# Reshaping a minibinder against a Burkholderia DUF2280 protein

The starting design was a helical minibinder of 91 residues, set with its third and fourth helices against a largely helical surface of a DUF2280 domain-containing protein from Burkholderia. All structures and outcomes here were computed, and none was tested at the bench.

Target: MAALPENVKARIVQGLACFDSPSQVARDILAEFGLSVTPQHCESYDPTKAAGAKVGKKRRAEFEAIRAAFLADLGQSAMSHRAVRLRRLERLMTRAENSGNIVLTAQLIEQISRECEGAELADLQRRLAALGGNR

Starting binder: SSSSSSFSGAPVTDEEEEEILEGNLSVDEMIEFIERLGREMASELSEEERQAVENVLRIVRSLDSESELAKFKAQFMLKSLIMKRRRARRQ

This is the structural model for those sequences.
């Protein structure tokens, strides 16, 4: 398999670290770079998987930093960012649901326990119901 | 293939799928459907995806079954599983 440009490799790592599936990452690479890559090739960049056992130190550190930032961003508790966090959560939940992304769904479900209380949950439910009602 | 109601791996029917999407199920009913969908799709799910389903089941089971939060979380996983199944069927 031909070597991918470094910026494409970085984009693959970014997608996987944010819990996008290898298939979704492959579609994103085609759309963004015009390059055809297999989901299997994309998965080889995931250091949490057997396929990614050979991921080098630099790419592993990059993956871990992006994932930690993604999870921290989901769990940010600063009051000035609550409205932004709820809107982002809504968008991520819609994306996970529409793509059938089970892994991201589970992560968001864990985050809901940390972020949402009664009134916030009701608001989130209203926003998501509006999106699902178009079915 | 078996269609016995006691067989936990029985495929979720199109009628049952519509019932799930209507959002009127109890938490216990939703847990049962999550389990059935997870078993039905077991050969299609990665280990990470299987673990994700088990984690959500643990979370939902730990909540009060009358809780709106438990209902919300269970419904979210169910919709995601249904969409994953629909997308697999279209491929």
């Amino acid at each position: 398999m031909a070597a991918l440009p470094e910026n494409v490799k970085a984009r693959i790592v970014q997608g996987l670290a944010c819990f996008d599936s290898p298939s979704q990452v492959a579609r994103d690479i085609l759309a963004e770079f015009g390059l055809s890559v297999t989901p299997q090739h994309c998965e080889s960049y995931d250091p949490t998987k057997a396929a990614g056992a050979k991921v080098g130190k630099k790419r592993r550190a990059e993956f871990e930093a992006i994932r930690a930032a993604f999870l921290a961003d989901l769990g940010q508790s600063a009051m000035s960012h609550r409205a932004v966090r709820l809107r982002r959560l809504e968008r991520l939940m819609t994306r996970a649901e529409n793509s059938g992304n089970i892994v991201l769904t589970a992560q968001l479900i864990e985050q809901i326990s940390r972020e949402c209380e009664g009134a916030e949950l009701a608001d989130l439910q209203r926003r998501l119901a509006a999106l699902g009602g178009n079915r | 293939s078996s269609s016995s109601s006691s067989f936990s791996g029985a495929p979720v029917t199109d009628e049952e799928e519509e019932e799930i999407l209507e959002g009127n199920l109890s938490v216990d009913e939703m847990i049962e459907f999550i389990e059935r969908l997870g078993r039905e799709m077991a050969s299609e799910l990665s280990e990470e995806e299987r673990q994700a389903v088990e984690n959500v089941l643990r979370i939902v089971r730990s909540l009060d079954s009358e809780s709106e939060l438990a209902k919300f979380k269970a419904q979210f996983m169910l919709k995601s599983l249904i969409m994953k199944r629909r997308r697999a069927r279209r491929q």

Binder helix 4 ran along the site, with Leu69 and Phe72 near target Leu121, Lys73 and Phe76 over target Ile109, and Met83 beside target Glu97 and Asn98. Helix 3 lay alongside, touching target Ile102, Ala106 and Ile109. Each round made changes to the binder and was compared with the template, meaning the best design up to that point.

## Round 1: L21E and F76L

Relative to the template, L21E with F76L was predicted to bind worse. Binder position 21, in helix 1, made no lasting contact either way. Phe76 had spanned target Met93, Thr105, Leu108 and Ile109, whereas leucine reached only Ile109, probably leaving this greasy patch underfilled. Binder Glu48 also lost its salt bridge to target Lys49.

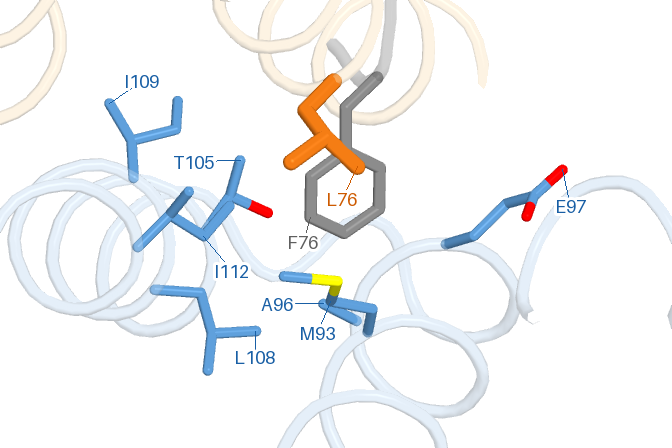
F76L near target Met93, Thr105, Leu108 and Ile109, with the old side chain gray, the new one orange and target residues blue. Throughout, dashed lines are the polar contacts of just the one model drawn; the text counts only contacts that most of the models share.

## Round 2: K73L and M83Q

For this binder, K73L with M83Q was predicted to help binding. Leu73 gave up the lysine's hydrogen bonds to target Ser113 and the Ile109 backbone, but still rested against Ile109, Ile112 and Ser113, plausibly sparing the cost of burying a charge. Gln83 added a hydrogen bond to the backbone of target Asn98, which methionine's side chain could not offer. Either change may have been responsible, and the pair became the new template.

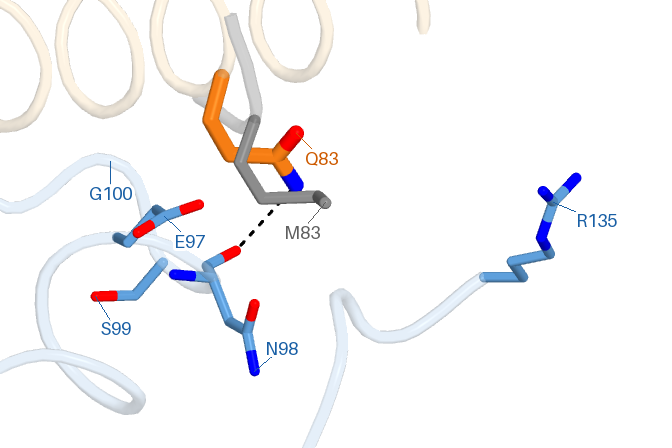
M83Q beside target Glu97, Asn98, Ser99 and Gly100.

## Round 3: L69Y and L73N

With L69Y and L73N, predicted binding got worse. Binder Tyr69 kept target Leu121, reached Ser113 and hydrogen-bonded to the Cys116 backbone. Asn73 bonded to target Ser113 but lost Ile112. The new polar contacts may not have repaid the loss of leucine's hydrophobic cover.

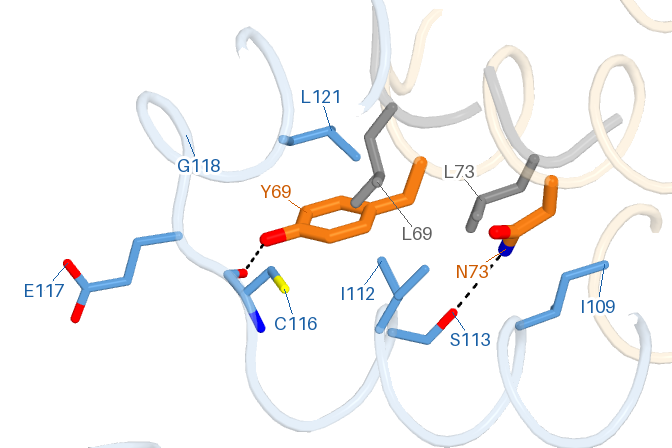
L69Y and L73N among target Ile109, Ile112, Ser113, Cys116 and Leu121.

## Round 4: E48S and L81W

E48S with L81W was expected to bind about as well as the template, which stayed in place. Binder Ser48 gave up the salt bridge to target Lys49 and only grazed Thr48 and Val103. Trp81 touched target Ile102 as leucine had, so its extra bulk found no new partner. The salt bridge appeared dispensable.

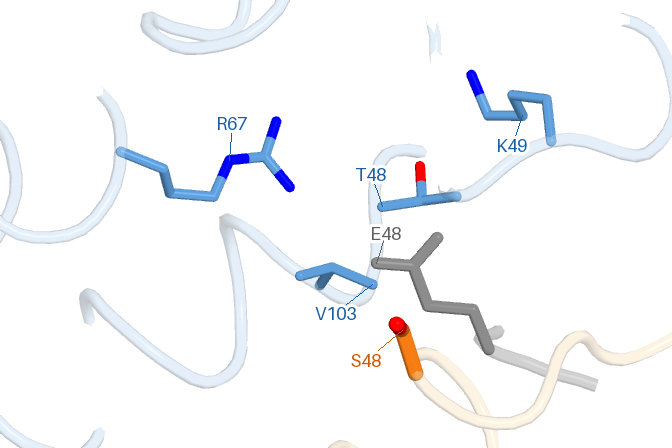
E48S near target Thr48, Lys49 and Val103.

## Round 5: L73Y and F76L

L73Y with F76L hindered predicted binding severely. Tyr73 kept leucine's neighbours and added a hydrogen bond to the backbone of target Ser113. Leu76 again held only target Ile109, which binder Met77 no longer touched. Thinner packing here probably contributed, though the tyrosine may have shared the blame.

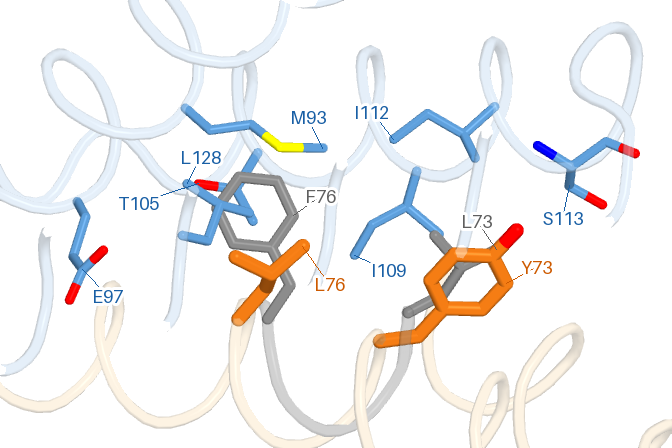
F76L and L73Y facing target Met93, Thr105, Ile109, Ile112 and Ser113.

## Round 6: I59N and Q83N

After I59N and Q83N, predicted binding stayed about where it was, and neither change was kept. In binder helix 3, Asn59 traded contact with target Ile109 and Glu110 for a hydrogen bond to Ser113. The shorter amide at 83 bonded to the backbone of target Glu97 instead of Asn98, suggesting that this stretch offered alternative partners.

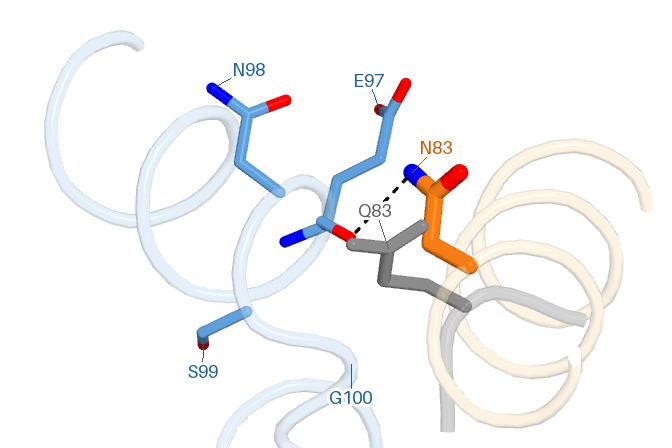
Q83N alongside target Glu97, Asn98 and Gly100.

## Round 7: I59V and K84R

The model put I59V with K84R roughly level with the template, which was retained. The smaller Val59 kept target Ile109 but lost Glu110, while Arg84 kept target Gly100 but lost Ile102. Binder Leu45 picked up Ile102 as Met77 let go of it, perhaps compensating.

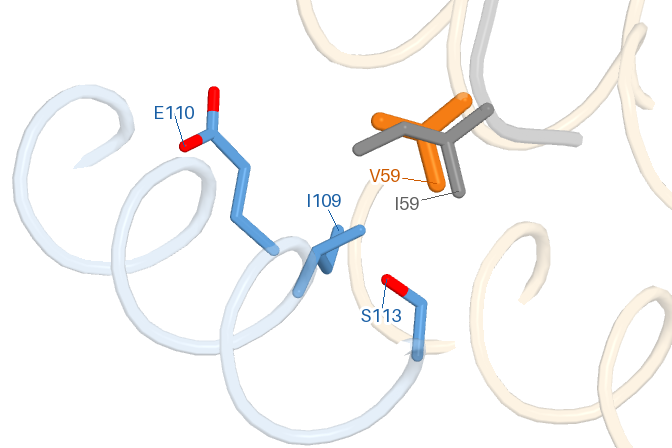
I59V next to target Ile109, Glu110 and Ser113.

## Round 8: K79D and S80V

K79D with S80V was about neutral for predicted binding and was not carried forward. Asp79 brought a negative charge close to target Glu97. Val80 lost serine's hydrogen bond to target Thr105, but touched it along with Glu97, Gly100, Asn101 and Ile102. The broader packing may have offset the repulsion and the missing bond.

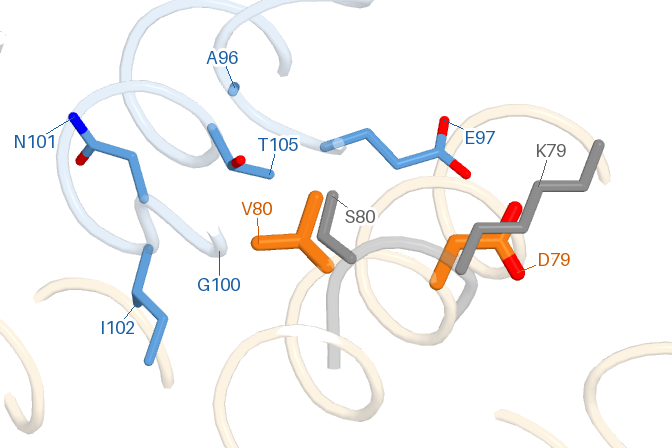
S80V and K79D near target Glu97, Gly100, Ile102 and Thr105.

## Round 9: E49I and F76Y

With E49I and F76Y, predicted binding got far worse. Binder Glu49 had touched target Ile102, and Phe76 had occupied the patch around Met93 and Leu108. The variant could not be placed reliably, so its contacts were unknown. Burying a hydroxyl in that patch could be costly, but this remained conjecture.

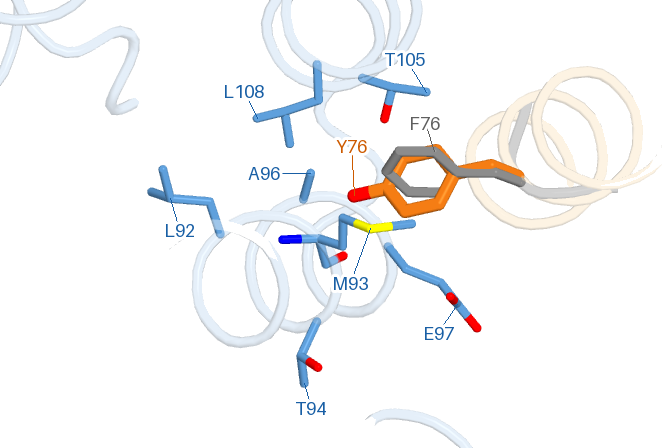
F76Y laid onto the earlier design's pose, near target Met93, Thr105 and Leu108.

## Round 10: F72I and L73Y

F72I with L73Y was computed to bind worse than the template. Ile72 held target Gln125 and Leu128 but lost Met93, Leu121 and Leu124, apparently lacking the ring's reach. Tyr73 hydrogen-bonded to both the side chain and backbone of target Ser113, while binder Met77 lost target Ala106 and Ile109. Once more, polar bonds had come at the apparent expense of packing.

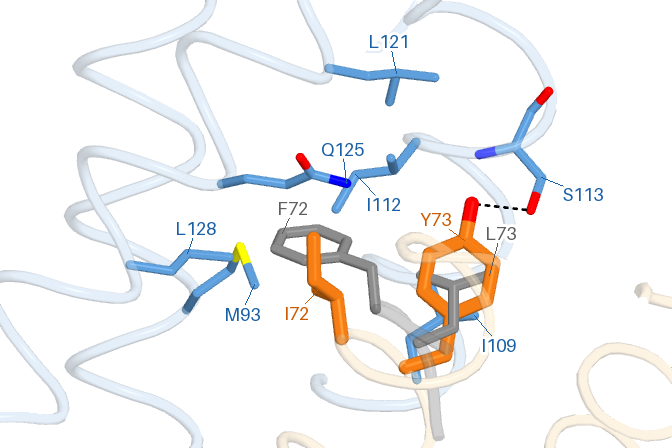
F72I and L73Y against target Met93, Ile112, Ser113, Leu121 and Leu128.

## Round 11: L69K and K79R

L69K with K79R was predicted to help binding. Binder Lys69 kept target Leu121, added Ser113, and hydrogen-bonded to the backbones of Ser113 and Cys116. Lysine suits such a helix end, pairing a greasy stem with an amine that can reach exposed carbonyls. Arg79 formed a salt bridge with target Glu97, which the earlier lysine had merely touched. Their separate contributions were unresolved, and both entered the template.

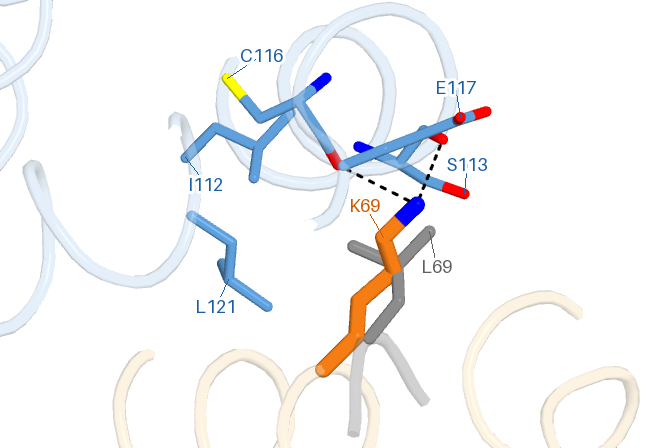
L69K beside target Ser113, Cys116 and Leu121.

## Round 12: L73Y and R79E

On adding L73Y and R79E, predicted binding fell sharply. Tyr73 again bonded to the backbone of target Ser113, and binder Lys69 lost its bonds to Ser113 and Cys116, possibly crowded out by the ring. Glu79 turned the salt bridge with target Glu97 into a like-charge encounter, although it gained one with Arg135. An acid at 79 had been tolerated in round 8, so repulsion alone seemed an incomplete explanation.

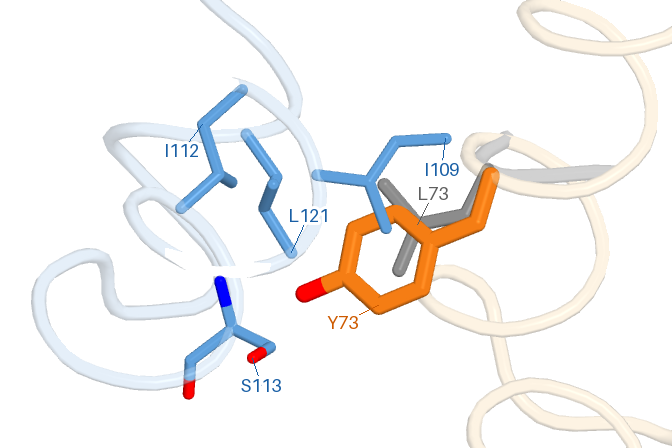
L73Y near target Ile109, Ile112 and Ser113, with the old binder laid onto the new pose.

## Round 13: E48M and Q83M

E48M with Q83M was expected to bind far worse than the template. The binder shifted, and neither methionine held a lasting contact. Glu48's touch on target Val103 disappeared, as did Gln83's contacts with Glu97, Asn98 and Gly100. Losing the amide's backbone bond may have mattered, but Met83 had sat against the target in the starting design, so the contacts did not fully explain the drop.

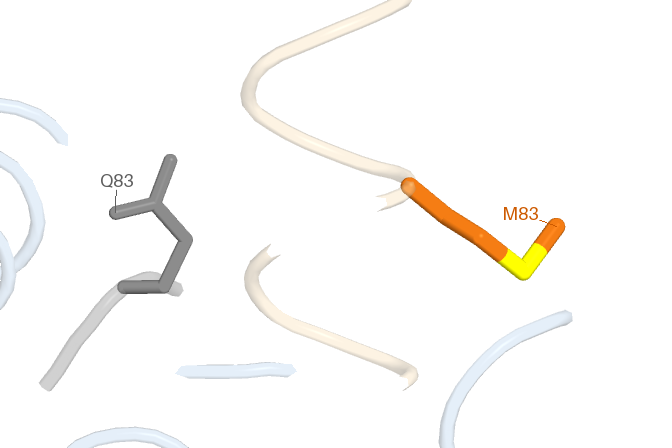
Q83M with the old binder laid onto the new pose and no target residue close enough to draw.

## Round 14: A52I and Q83F

A52I with Q83F was a major hindrance to predicted binding. Binder Ala52 had sat against target Ile102, and Gln83 had bonded to the Asn98 backbone. The model found no trustworthy placement for the variant. Both replacements were bulkier, and phenylalanine could not supply that bond, but neither could be singled out.

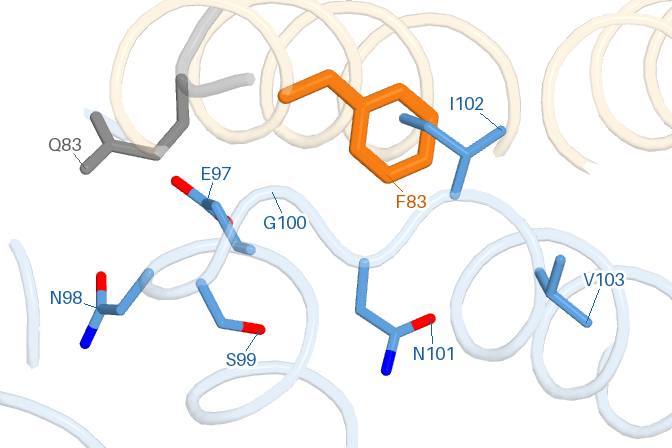
Q83F laid onto the earlier design's pose, beside target Glu97, Asn98, Ser99 and Gly100.

## Round 15: L73W and R87N

With L73W and R87N, computed binding weakened. Trp73 kept target Ile109 and Ile112 and exchanged Ser113 for Leu121. Asn87 preserved arginine's hydrogen bond to the backbone of target Ser99, though not its packing. Binder Lys69 and Gln83 lost their backbone bonds to target Cys116 and Asn98, respectively, perhaps because the large indole disturbed the seating of helix 4.

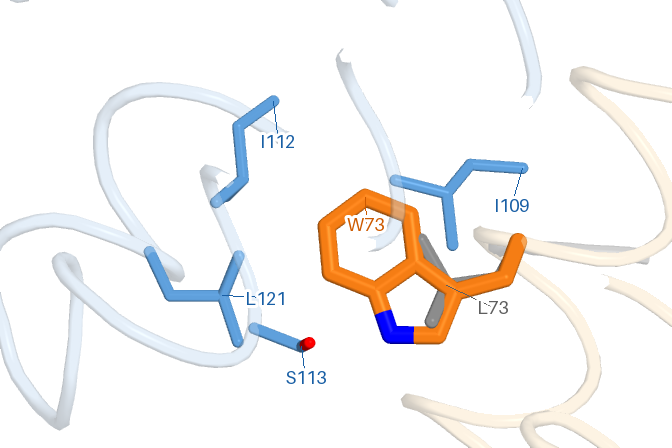
L73W among target Ile109, Ile112, Ser113 and Leu121, with the old binder laid onto the new pose.

## Round 16: K69Q and F76I

Against the template, K69Q with F76I was predicted to bind worse. Gln69 retained target Leu121 but neither of lysine's backbone bonds. Ile76 touched target Met93 and Ile109 while losing Thr105 and Leu108. Both side chains were shorter than their predecessors, and either loss of reach could have mattered.

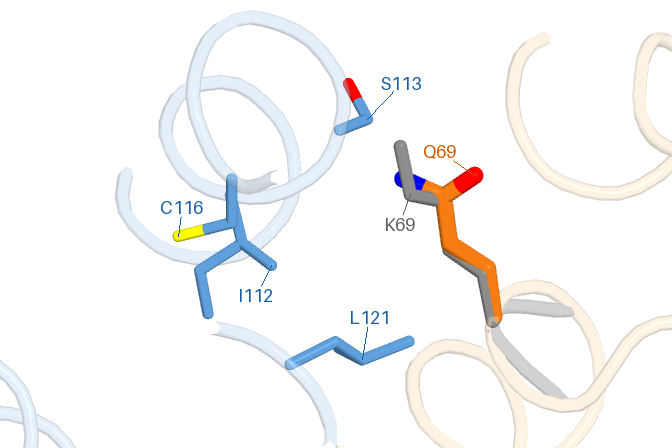
K69Q near target Ser113, Cys116 and Leu121, with the old binder laid onto the new pose.

## The resulting design

The best design came from round 11 and carried L69K, K73L, K79R and M83Q, all in helix 4. It was predicted to bind far better than the start, with a confidently modelled interface.

Final binder: SSSSSSFSGAPVTDEEEEEILEGNLSVDEMIEFIERLGREMASELSEEERQAVENVLRIVRSLDSESEKAKFLAQFMLRSLIQKRRRARRQ

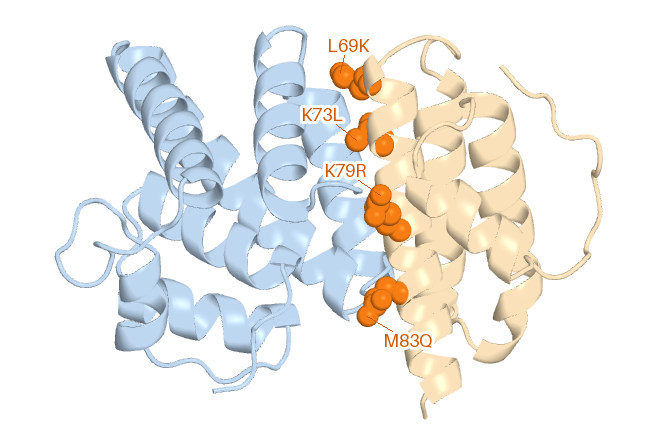
The final complex, with the target pale blue, the binder pale orange and side chains that differ from the start as orange spheres.

## What this target wants

The predictions favored a hydrophobic core on binder helix 4. Phe72 covered target Met93, Leu121, Leu124 and Leu128, Phe76 covered Met93, Thr105, Leu108 and Ile109, and Leu73 fitted against Ile109 and Ile112. Met77 and the helix 3 residues Ala52 and Val56 extended the packing along target Ile102, Ala106 and Ile109.

Around that core, they favored polar side chains able to reach specific partners: lysine at 69 for the backbones of target Ser113 and Cys116, arginine at 79 for Glu97, and an amide at 83 for the backbone around Asn98. Binder positions 59, 80, 81 and 84 appeared more forgiving.

The predictions argued against replacing either core phenylalanine, putting asparagine or a large aromatic at 73, or making 83 hydrophobic. Changes always came in pairs, so these preferences were inferences, firmest at 73 and 76, where setbacks recurred with different partners. Extra hydrogen bonds were not enough in the variants that also lost core packing.